Side-chain replacements in a minibinder for the lactonase YvrE

The target was the sugar lactone lactonase YvrE from Bacteroidota, possibly a single domain of it: MKATPIFDIKPVHGEGPLWCPIQKTFYCVDLIKGSYFKVDWMTGTSQEFNVGQELGVIGLCENGKTVVGVRDGFGFYDETTNRLELVADSPELDVPERRMNDGAIDPKGRFFAGTMEYDGTNDTGNLYRLDADHSVHHLESDIFITNGMGWSPDGKTYYMIDTNRNVLYGYDYDIETGNISNRRNHIKWPKNEFPDGMTVDSEGGFWVAIWDGYKVSHFSAEGQWIEDIAVPVRHVTSCCFGGEDLKTLLITTSRINLSEKEQKENPLAGRCFVVETDTVGQVEPRFKG

The starting minibinder was: MSNETRTEALIILYGVMDDFRKLKMDPGVKDEHKPRVHEIAKALHRQLKDLNKEAKANPEMPDAEVMRRVHKIVDKEVAKFRKVYAESRQ

Predicted structure:
């Protein structure tokens, strides 16, 4: 399969794709610019909201706001006032070399988000959970780059990528508490492949963006390689399912760390991409806080 | 400082950090050089954070001056990085 460009938005560092089936709206972030985009699926019309900080991830809220993981912590962005309101400081706010990276909303409406050092070269990254009461809970330590995460369709397993360990971890997940345990290696990559963002489909399979790899890789629930989706840009960052039947894979990319020559050879870098699949994704839950 | 200038500075930072990360993943680079790369990365990030604080405290500072100082900081730290890399290949 080969992905083709979609939408006219062109993030610098696209990440955090998200589908709202009710509004038929695609979202993604530009992490570096500190913006998120809303794109109407039917028209392709886009809006951009700059939250004023590096923006690692967003989620949709039951209250109609957008929950965000930014460098300084967790907050809400109110599109009607164009204001970011932080509701919890990052536990790592006082460590200047650290930032928020990827995250997702769990089956019970809790917001998971992880940290990393800017260079990704130390295993000092952590995973946190923001609960509905806005309390912050520490879930995991000693990660180089906290990246793509998701849950099995039966709600019993949590998955998280550490890009610099080249692994997708599996964890036992307690849906009632939001706690994780019993970490194991579920998928391993060679050291020259950098798994980034990912999504778990309705059959429990994995669709993993490969940074520096020109592809999204598809795996079975058991972690067996199925196929690669070719993306015509070097830096593939993440993906989610969308479209009216939830069978369209939507892919984000980045244009950072490309020389002027490489930018000319990758004219679509930063664009979003799409491929139609025979697989149904999962809808990300709304944050309940 | 404008959002455009802040974005440009962050693009430079993220690109350099990606290069530093790839050095530590290079099997030809011994573990003994990795702390030096980390200290360069910390120094780079601290200097850019300090510049951002100064720019916020002095909104009259031209964006061109902000970017000139960004490039000066980055060029200095990248030069240190290049030296570590050259030594690591010997």
């Amino acid at each position: 399969m080969k992905a083709t460009p979609i939408f006219d938005i062109k993030p610098v560092h696209g990440e955090g794709p998200l589908w709202c089936p009710i509004q038929k709206t695609f979202y993604c972030v530009d992490l570096i610019k500190g913006s998120y985009f809303k794109v109407d699926w039917m028209t392709g019309t886009s809006q951009e909201f700059n939250v004023g900080q590096e923006l690692g991830v967003i989620g949709l809220c039951e209250n109609g706001k957008t929950v965000v993981g930014v460098r300084d912590g967790f907050g809400f962005y109110d599109e009607t006032t164009n204001r970011l309101e932080l509701v919890a400081d990052s536990p790592e706010l006082d460590v200047p070399e650290r930032r928020m990276n990827d995250g997702a909303i769990d089956p019970k409406g809790r917001f998971f988000a992880g940290t990393m050092e800017y260079d990704g070269t130390n295993d000092t990254g952590n995973l946190y959970r923001l609960d509905a009461d806005h309390s912050v809970h520490h879930l995991e330590s000693d990660i180089f780059i906290t990246n793509g995460m998701g849950w099995s369709p039966d709600g019993k397993t949590y998955y998280m990528i550490d890009t610099n360990r080249n692994v997708l971890y599996g964890y036992d997940y307690d849906i009632e508490t939001g706690n994780i345990s019993n970490r194991r290696n579920h998928i391993k990559w060679p050291k020259n492949e950098f798994p980034d963002g990912m999504t778990v489909d309705s059959e429990g399979g994995f669709w993993v963006a490969i940074w520096d790899g020109y592809k999204v890789s598809h795996f079975s629930a058991e972690g067996q390689w199925i196929e690669d989706i070719a993306v015509p840009v070097r830096h593939v960052t993440s993906c989610c399912f969308g479209g009216e039947d939830l069978k369209t894979l939507l892919i984000t990319t980045s244009r950072i760390n490309l020389s002027e020559k490489e930018q000319k050879e990758n004219p679509l870098a930063g664009r979003c991409f799409v491929v139609e699949t025979d697989t149904v994704g999962q809808v990300e839950p709304r944050f309940k806080g | 400082m404008s959002n455009e200038t802040r974005t440009e500075a962050l693009i430079i930072l993220y690109g350099v950090m990606d290069d530093f990360r790839k050095l530590k993943m290079d099997p030809g680079v011994k573990d003994e050089h990795k702390p030096r790369v980390h200290e360069i990365a910390k120094a780079l990030h601290r200097q850019l954070k300090d510049l951002n604080k100064e720019a916020k405290a002095n909104p009259e500072m031209p964006d061109a001056e902000v970017m000139r100082r960004v490039h000066k900081i980055v060029d200095k730290e990248v030069a240190k990085f290049r030296k570590v890399y050259a030594e690591s290949r010997q």

All structures and binding effects described here were predicted by computation, and none was measured.

The first step combined R6->F, F20->Y, M25->R and H45->Y in the binder. R6, F20 and M25 only grazed the target, while H45 lay against its P96, E97 and Y118 and hydrogen-bonded to the P96 backbone. By the score, the variant was inferior to the starting design, which remained the reference. Y45 traded that bond for one to target R71. R25 bonded to target N164 while binder R21 lost its hold there, so the new arginine may merely have displaced an existing partner.

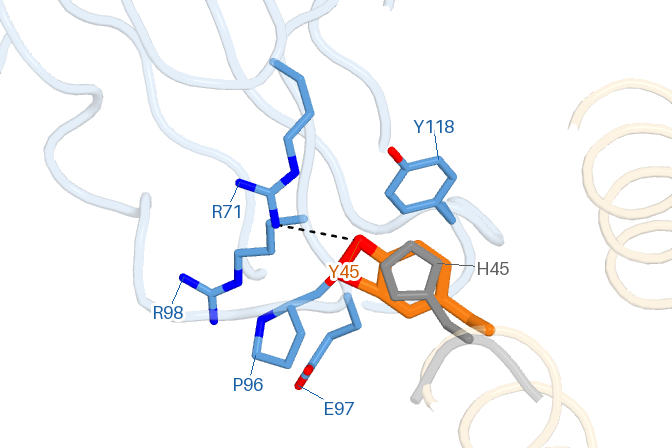
H45->Y near target R71, P96, E97 and Y118, with the old side chain gray, the new one orange and target residues blue. These views use one predicted model apiece and draw its polar contacts as dashes; the discussion ignores those that don't recur across predictions.

Next came R6->M and K24->M. R6 brushed the target around K33 and E54, and K24 hydrogen-bonded to target T121 and N122. This pair proved superior and became the reference. M6 found no lasting partner, M24 rested on T121 without the lysine's bonds, and binder H38 gained a bond to target D119. Exposed hydrogen bonds compete with water, so those of K24 may have been worth little.

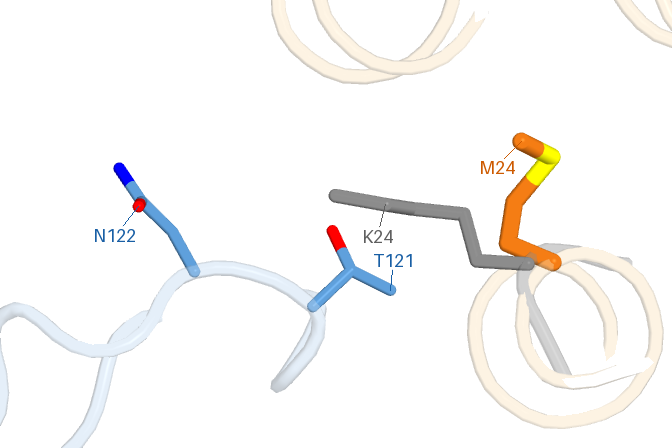
K24->M beside target T121 and N122.

Y14->Q and K22->M followed. Y14 sat among the target's L31, I32 and Y118 and hydrogen-bonded to its E54 and R99, while K22 formed a salt bridge with target D212. The result was far inferior, and the binder could not be placed reliably. Glutamine can hydrogen-bond but lacks the ring's reach and broad surface, a plausible cause, although the salt-bridging lysine was removed too.

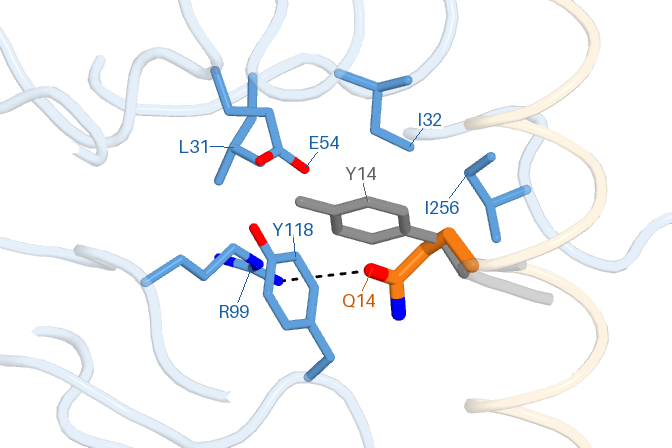
Y14->Q among target L31, I32, E54, R99 and Y118.

The next step made M24->I and H38->Y. Both original residues touched target T121, and H38 also contacted N122 and hydrogen-bonded to D119 and T121. The score ranked this variant inferior. Both new side chains still met T121, but tyrosine made neither of the histidine's bonds, and binder H45 lost its bond to the P96 backbone. New salt bridges from binder K42 to target E117 and D119 apparently did not compensate.

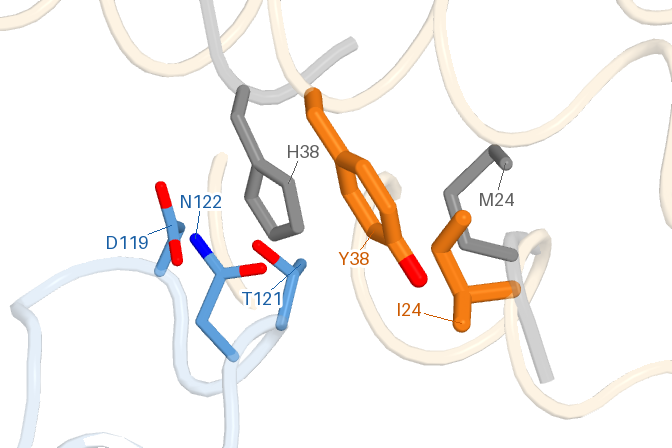
H38->Y and M24->I near target D119, T121 and N122.

Y14->T was then paired with R21->K. Y14 bridged target E54 and R99, and R21 stretched across target G120, T121 and F194 and bonded to N164. The design was far inferior, with no trustworthy binding geometry. Since lysine preserves the charge at 21, suspicion fell mainly on the short threonine, though the two effects were not separated.

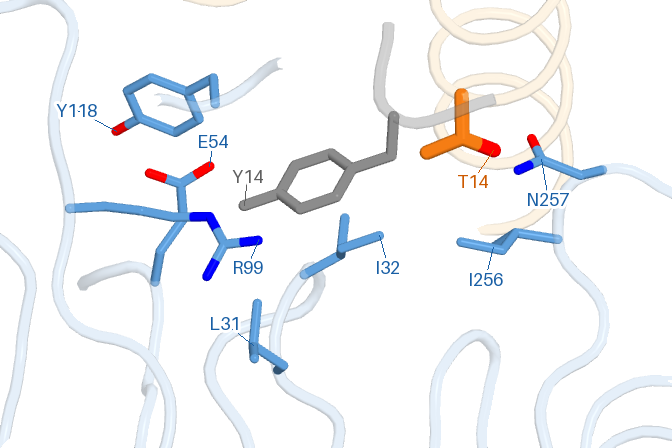
Y14->T with target L31, I32, E54, R99 and Y118.

H38->L and K49->R altered the second helix, where H38 bonded to target D119 and T121, and K49 lay near the like-charged target R71. The score was essentially unchanged, and the reference stayed. L38 only skimmed the target, R49 leaned on its P96, and binder K42 again paired with E117 and D119. The histidine's bonds thus seemed replaceable, so their loss alone probably did not explain the earlier tyrosine result.

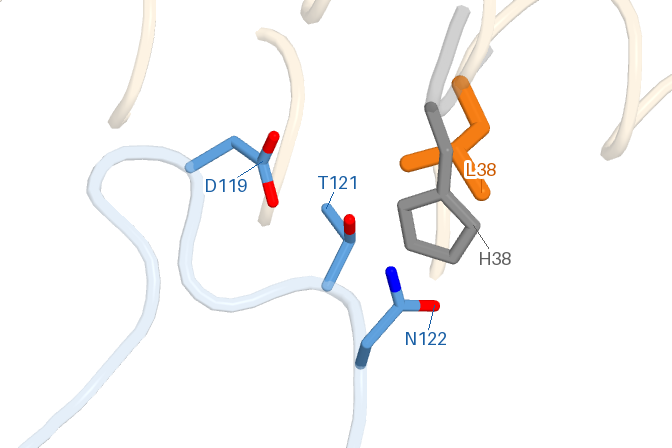
H38->L beside target D119, T121 and N122.

Another step combined I11->L, Y14->F, D18->M and H45->Y. On the target, I11 touched V12 and I32, Y14 bonded to E54 and R99, D18 to W211 and N257, and H45 to the P96 backbone. This combination was inferior. L11 made only slight contact, and the other replacements gave up those hydrogen bonds. F14 still nestled among L31, I32, R99 and Y118, suggesting that the ring could seat the binder while the hydroxyl added polar anchoring.

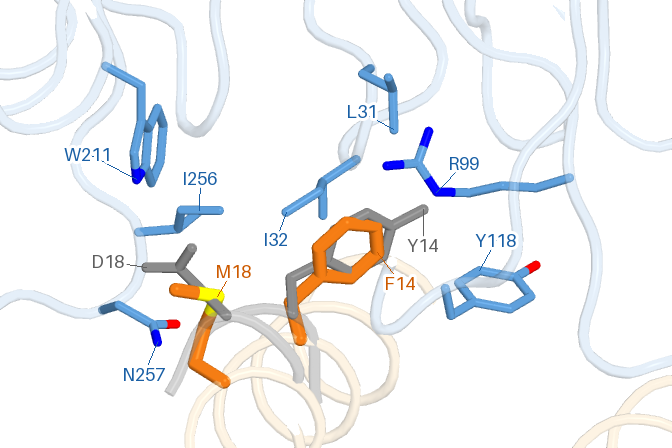
Y14->F and D18->M with target L31, I32, R99, Y118, W211 and N257.

Y14->T returned with R21->I, K22->E and H45->Y. The original residues engaged the target's E54 and R99, N164, D212 and P96, respectively. A far inferior design resulted, and its position on the target was uncertain. Glutamate at 22 could repel D212, but the feature shared by every unplaceable variant so far was the missing ring at 14.

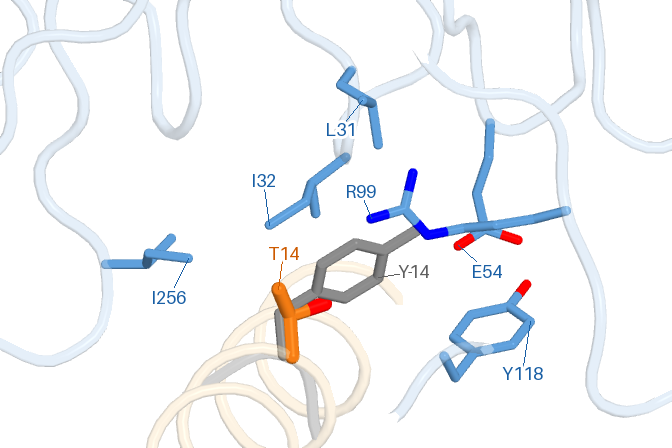
Y14->T, with the variant laid onto the earlier design's pose, near target I32, E54, R99 and Y118.

L10->F and F20->Q came next. L10 fitted against target I32 and E54, whereas F20 scarcely reached target T121. By the score, the pair was inferior. F10 just brushed I32, Q20 made no persistent contact, and binder L13 lost contact with target Y118. The rigid ring may have fitted less well than leucine and disturbed its neighbors on the helix.

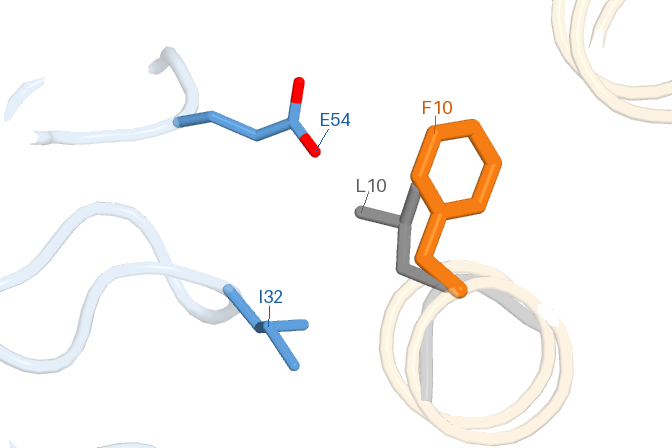
L10->F beside target I32 and E54.

The following step introduced M24->L and A41->K, where methionine rested on target T121 and alanine on target D119. The variant was superior and took over as the reference. L24 kept the T121 contact, while K41 formed salt bridges with target E117 and D119 and a hydrogen bond to T121. A long, positive side chain suits this acidic patch and probably drove the gain, although it was not tested alone.

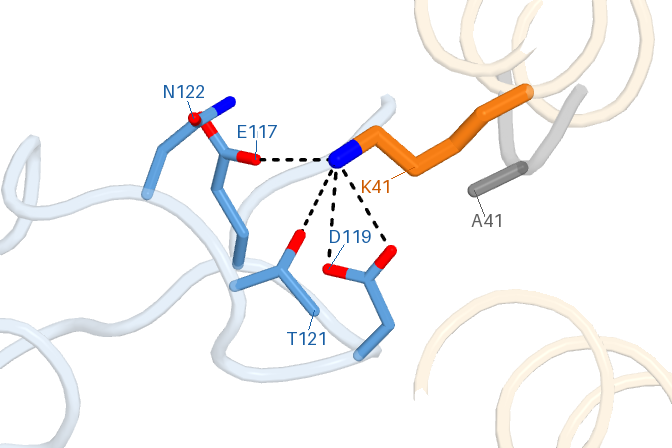
A41->K with target E117, D119, T121 and N122.

L24->Q and K49->Y were tried on that design. L24 touched target T121, and K49 lay on target P96, bonded to the L93 backbone and remained close to R71. The score hardly moved, and neither replacement was kept. Y49 lay against R71 and bonded to target D72, while Q24 bonded to D119 and binder K41 lost its bridge to E117. Relief of charge repulsion may have been offset by the weakened lysine contacts.

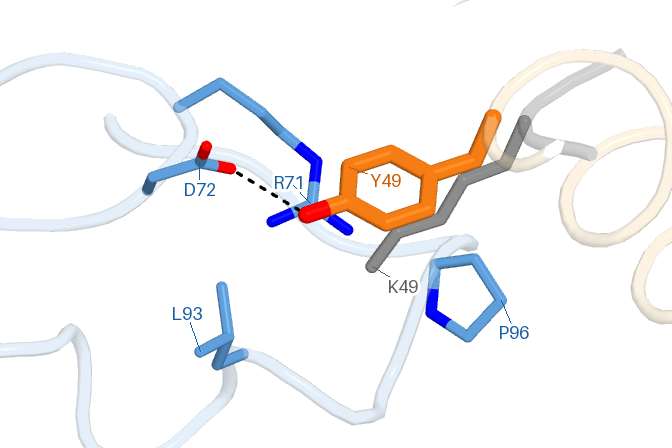
K49->Y near target R71, D72, L93 and P96.

Then came L10->K, Y14->W, G15->Q and R21->G. On the target, L10 contacted I32 and E54, Y14 bonded to E54 and R99, the G15 backbone bonded to N257, and R21 lay on T121. The variant ranked inferior. Q15 kept the backbone bond, and W14 filled the site, reaching target H13 and bonding to E54 but not R99. With K10 off I32 and G21 hardly reaching T121, the losses were probably spread over several positions.

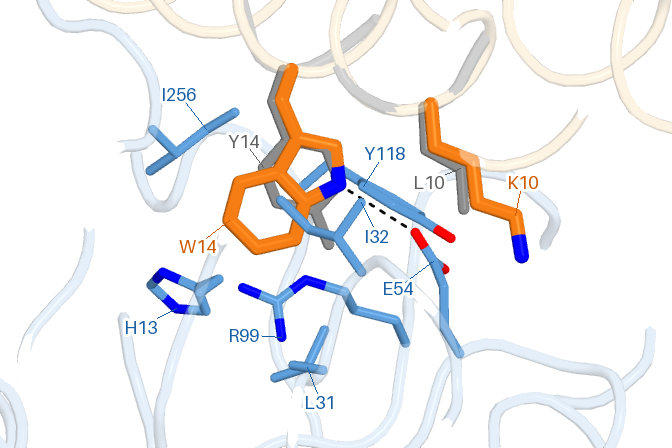
Y14->W and L10->K with target H13, I32, E54, R99 and Y118.

I11->H was combined with R46->Y. I11 sat against target V12 and I256, and R46 only grazed target P96. The outcome was inferior, even though Y46 settled onto P96 and binder K49 gained a salt bridge to target D94. H11 kept V12 but lost I256, perhaps because a polar ring matches these aliphatic side chains less well than isoleucine does.

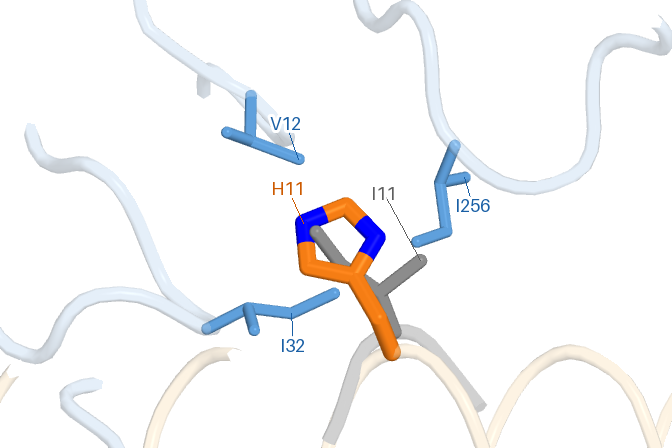
I11->H beside target V12, I32 and I256.

F20->L and R21->F changed adjacent residues, the first glancing off target D119 and the second resting on target T121. The score placed this pair as inferior. Both contacts persisted, and the binder's Y14 backbone lost a bond to target N257. The contacts offered little explanation, although phenylalanine cannot make the hydrogen bonds that R21 showed in earlier models.

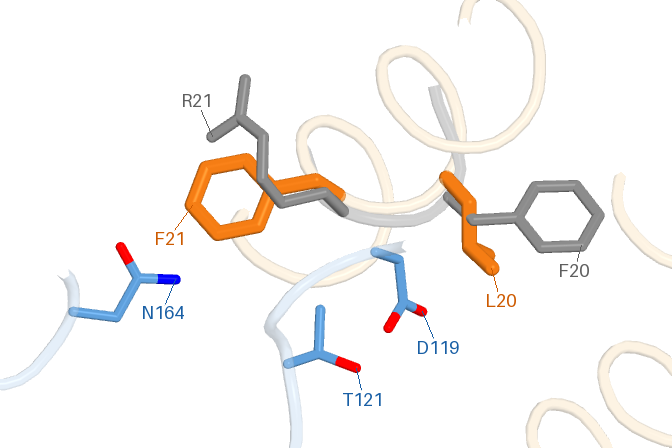
R21->F and F20->L near target D119, T121 and N164.

The next step brought D18->S, H45->L, K49->F and H71->N. D18 touched target N257, H45 and K49 bonded to the backbones of target P96 and L93, and K49 was still near target R71. Binder H71 had no regular contact. This design was superior and became the reference. S18 stayed on N257, N71 remained unengaged, L45 covered P96, E97 and Y118, and F49 lay against R71 and P96. Binder R21 now bonded to target N164 and the D119 and G120 backbones. Nonpolar cover for the proline and removal of a repulsive charge are plausible reasons, but no replacement was isolated.

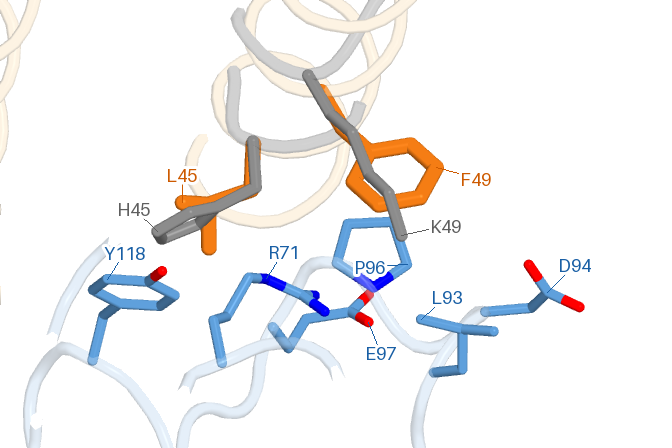
K49->F and H45->L with target R71, P96, E97 and Y118.

S18->T and H38->P followed, with S18 against target N257 and H38 only lightly touching target T121 and N122. The pair was far inferior by the score. T18 gained a hydrogen bond to N257, but P38 made no lasting contact and binder R21 lost its bonds to target G120 and N164. Since leucine had been tolerated at 38, proline's strain on the helix backbone seemed a likelier cause than the missing histidine.

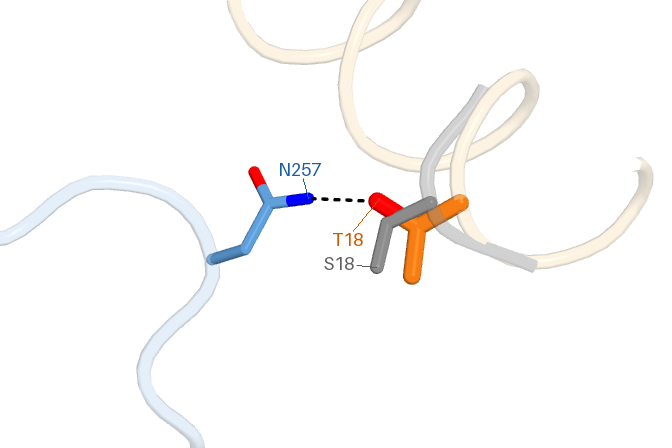
S18->T beside target N257.

M6->L, L10->E, L13->F and R21->E all altered the first helix. On the target, M6 touched G52 and Q53, L10 met I32 and E54, L13 met Y118, and R21 bonded to D119, G120 and N164. The result was far inferior. L6 moved to V12 and I32 and F13 kept Y118, but E10 nearly lost contact, E21 made none of the arginine's bonds, and binder Y14 lost its bond to R99. Placing carboxylates near target E54 and D119 probably caused repulsion.

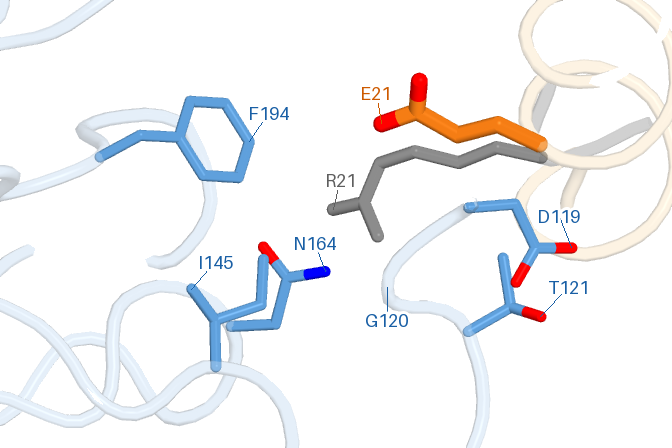
R21->E with target D119, G120, T121 and N164.

The best design overall carried R6->M, D18->S, K24->L, A41->K, H45->L, K49->F and H71->N. It was far superior to the start by the score, with a confidently predicted interface: MSNETMTEALIILYGVMSDFRKLLMDPGVKDEHKPRVHEIKKALLRQLFDLNKEAKANPEMPDAEVMRRVNKIVDKEVAKFRKVYAESRQ

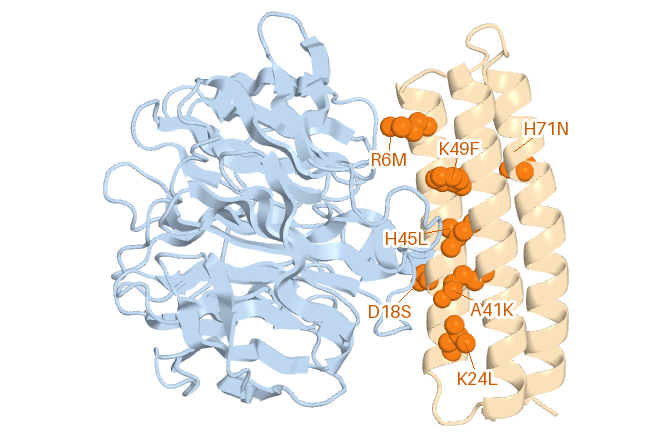
The final complex, with the target pale blue, the binder pale orange and side chains that differ from the start as orange spheres.

Because replacements always came in groups, the preferences of individual positions remain inferences. The predictions favored, above all, tyrosine at binder position 14, with its ring against target I32 and Y118 and hydrogen bonds to E54 and R99. Variants with other aromatics there were inferior but could still be placed, whereas those with glutamine or threonine could not. Around it they favored L10 on target I32, I11 on V12, and L13 and M17 on Y118.

Along the target's stretch from E117 to T121, the predictions favored arginine at binder position 21 for backbone hydrogen bonds, lysine at 41 for the acidic side chains, and a nonpolar residue such as leucine at 24. Near target P96 and R71 they favored leucine at 45 and phenylalanine at 49, and a small serine at 18 sufficed beside N257. They disfavored designs that lost the ring at 14, placed acids at 10 and 21, put tyrosine at 45, or introduced proline at 38 in the second helix.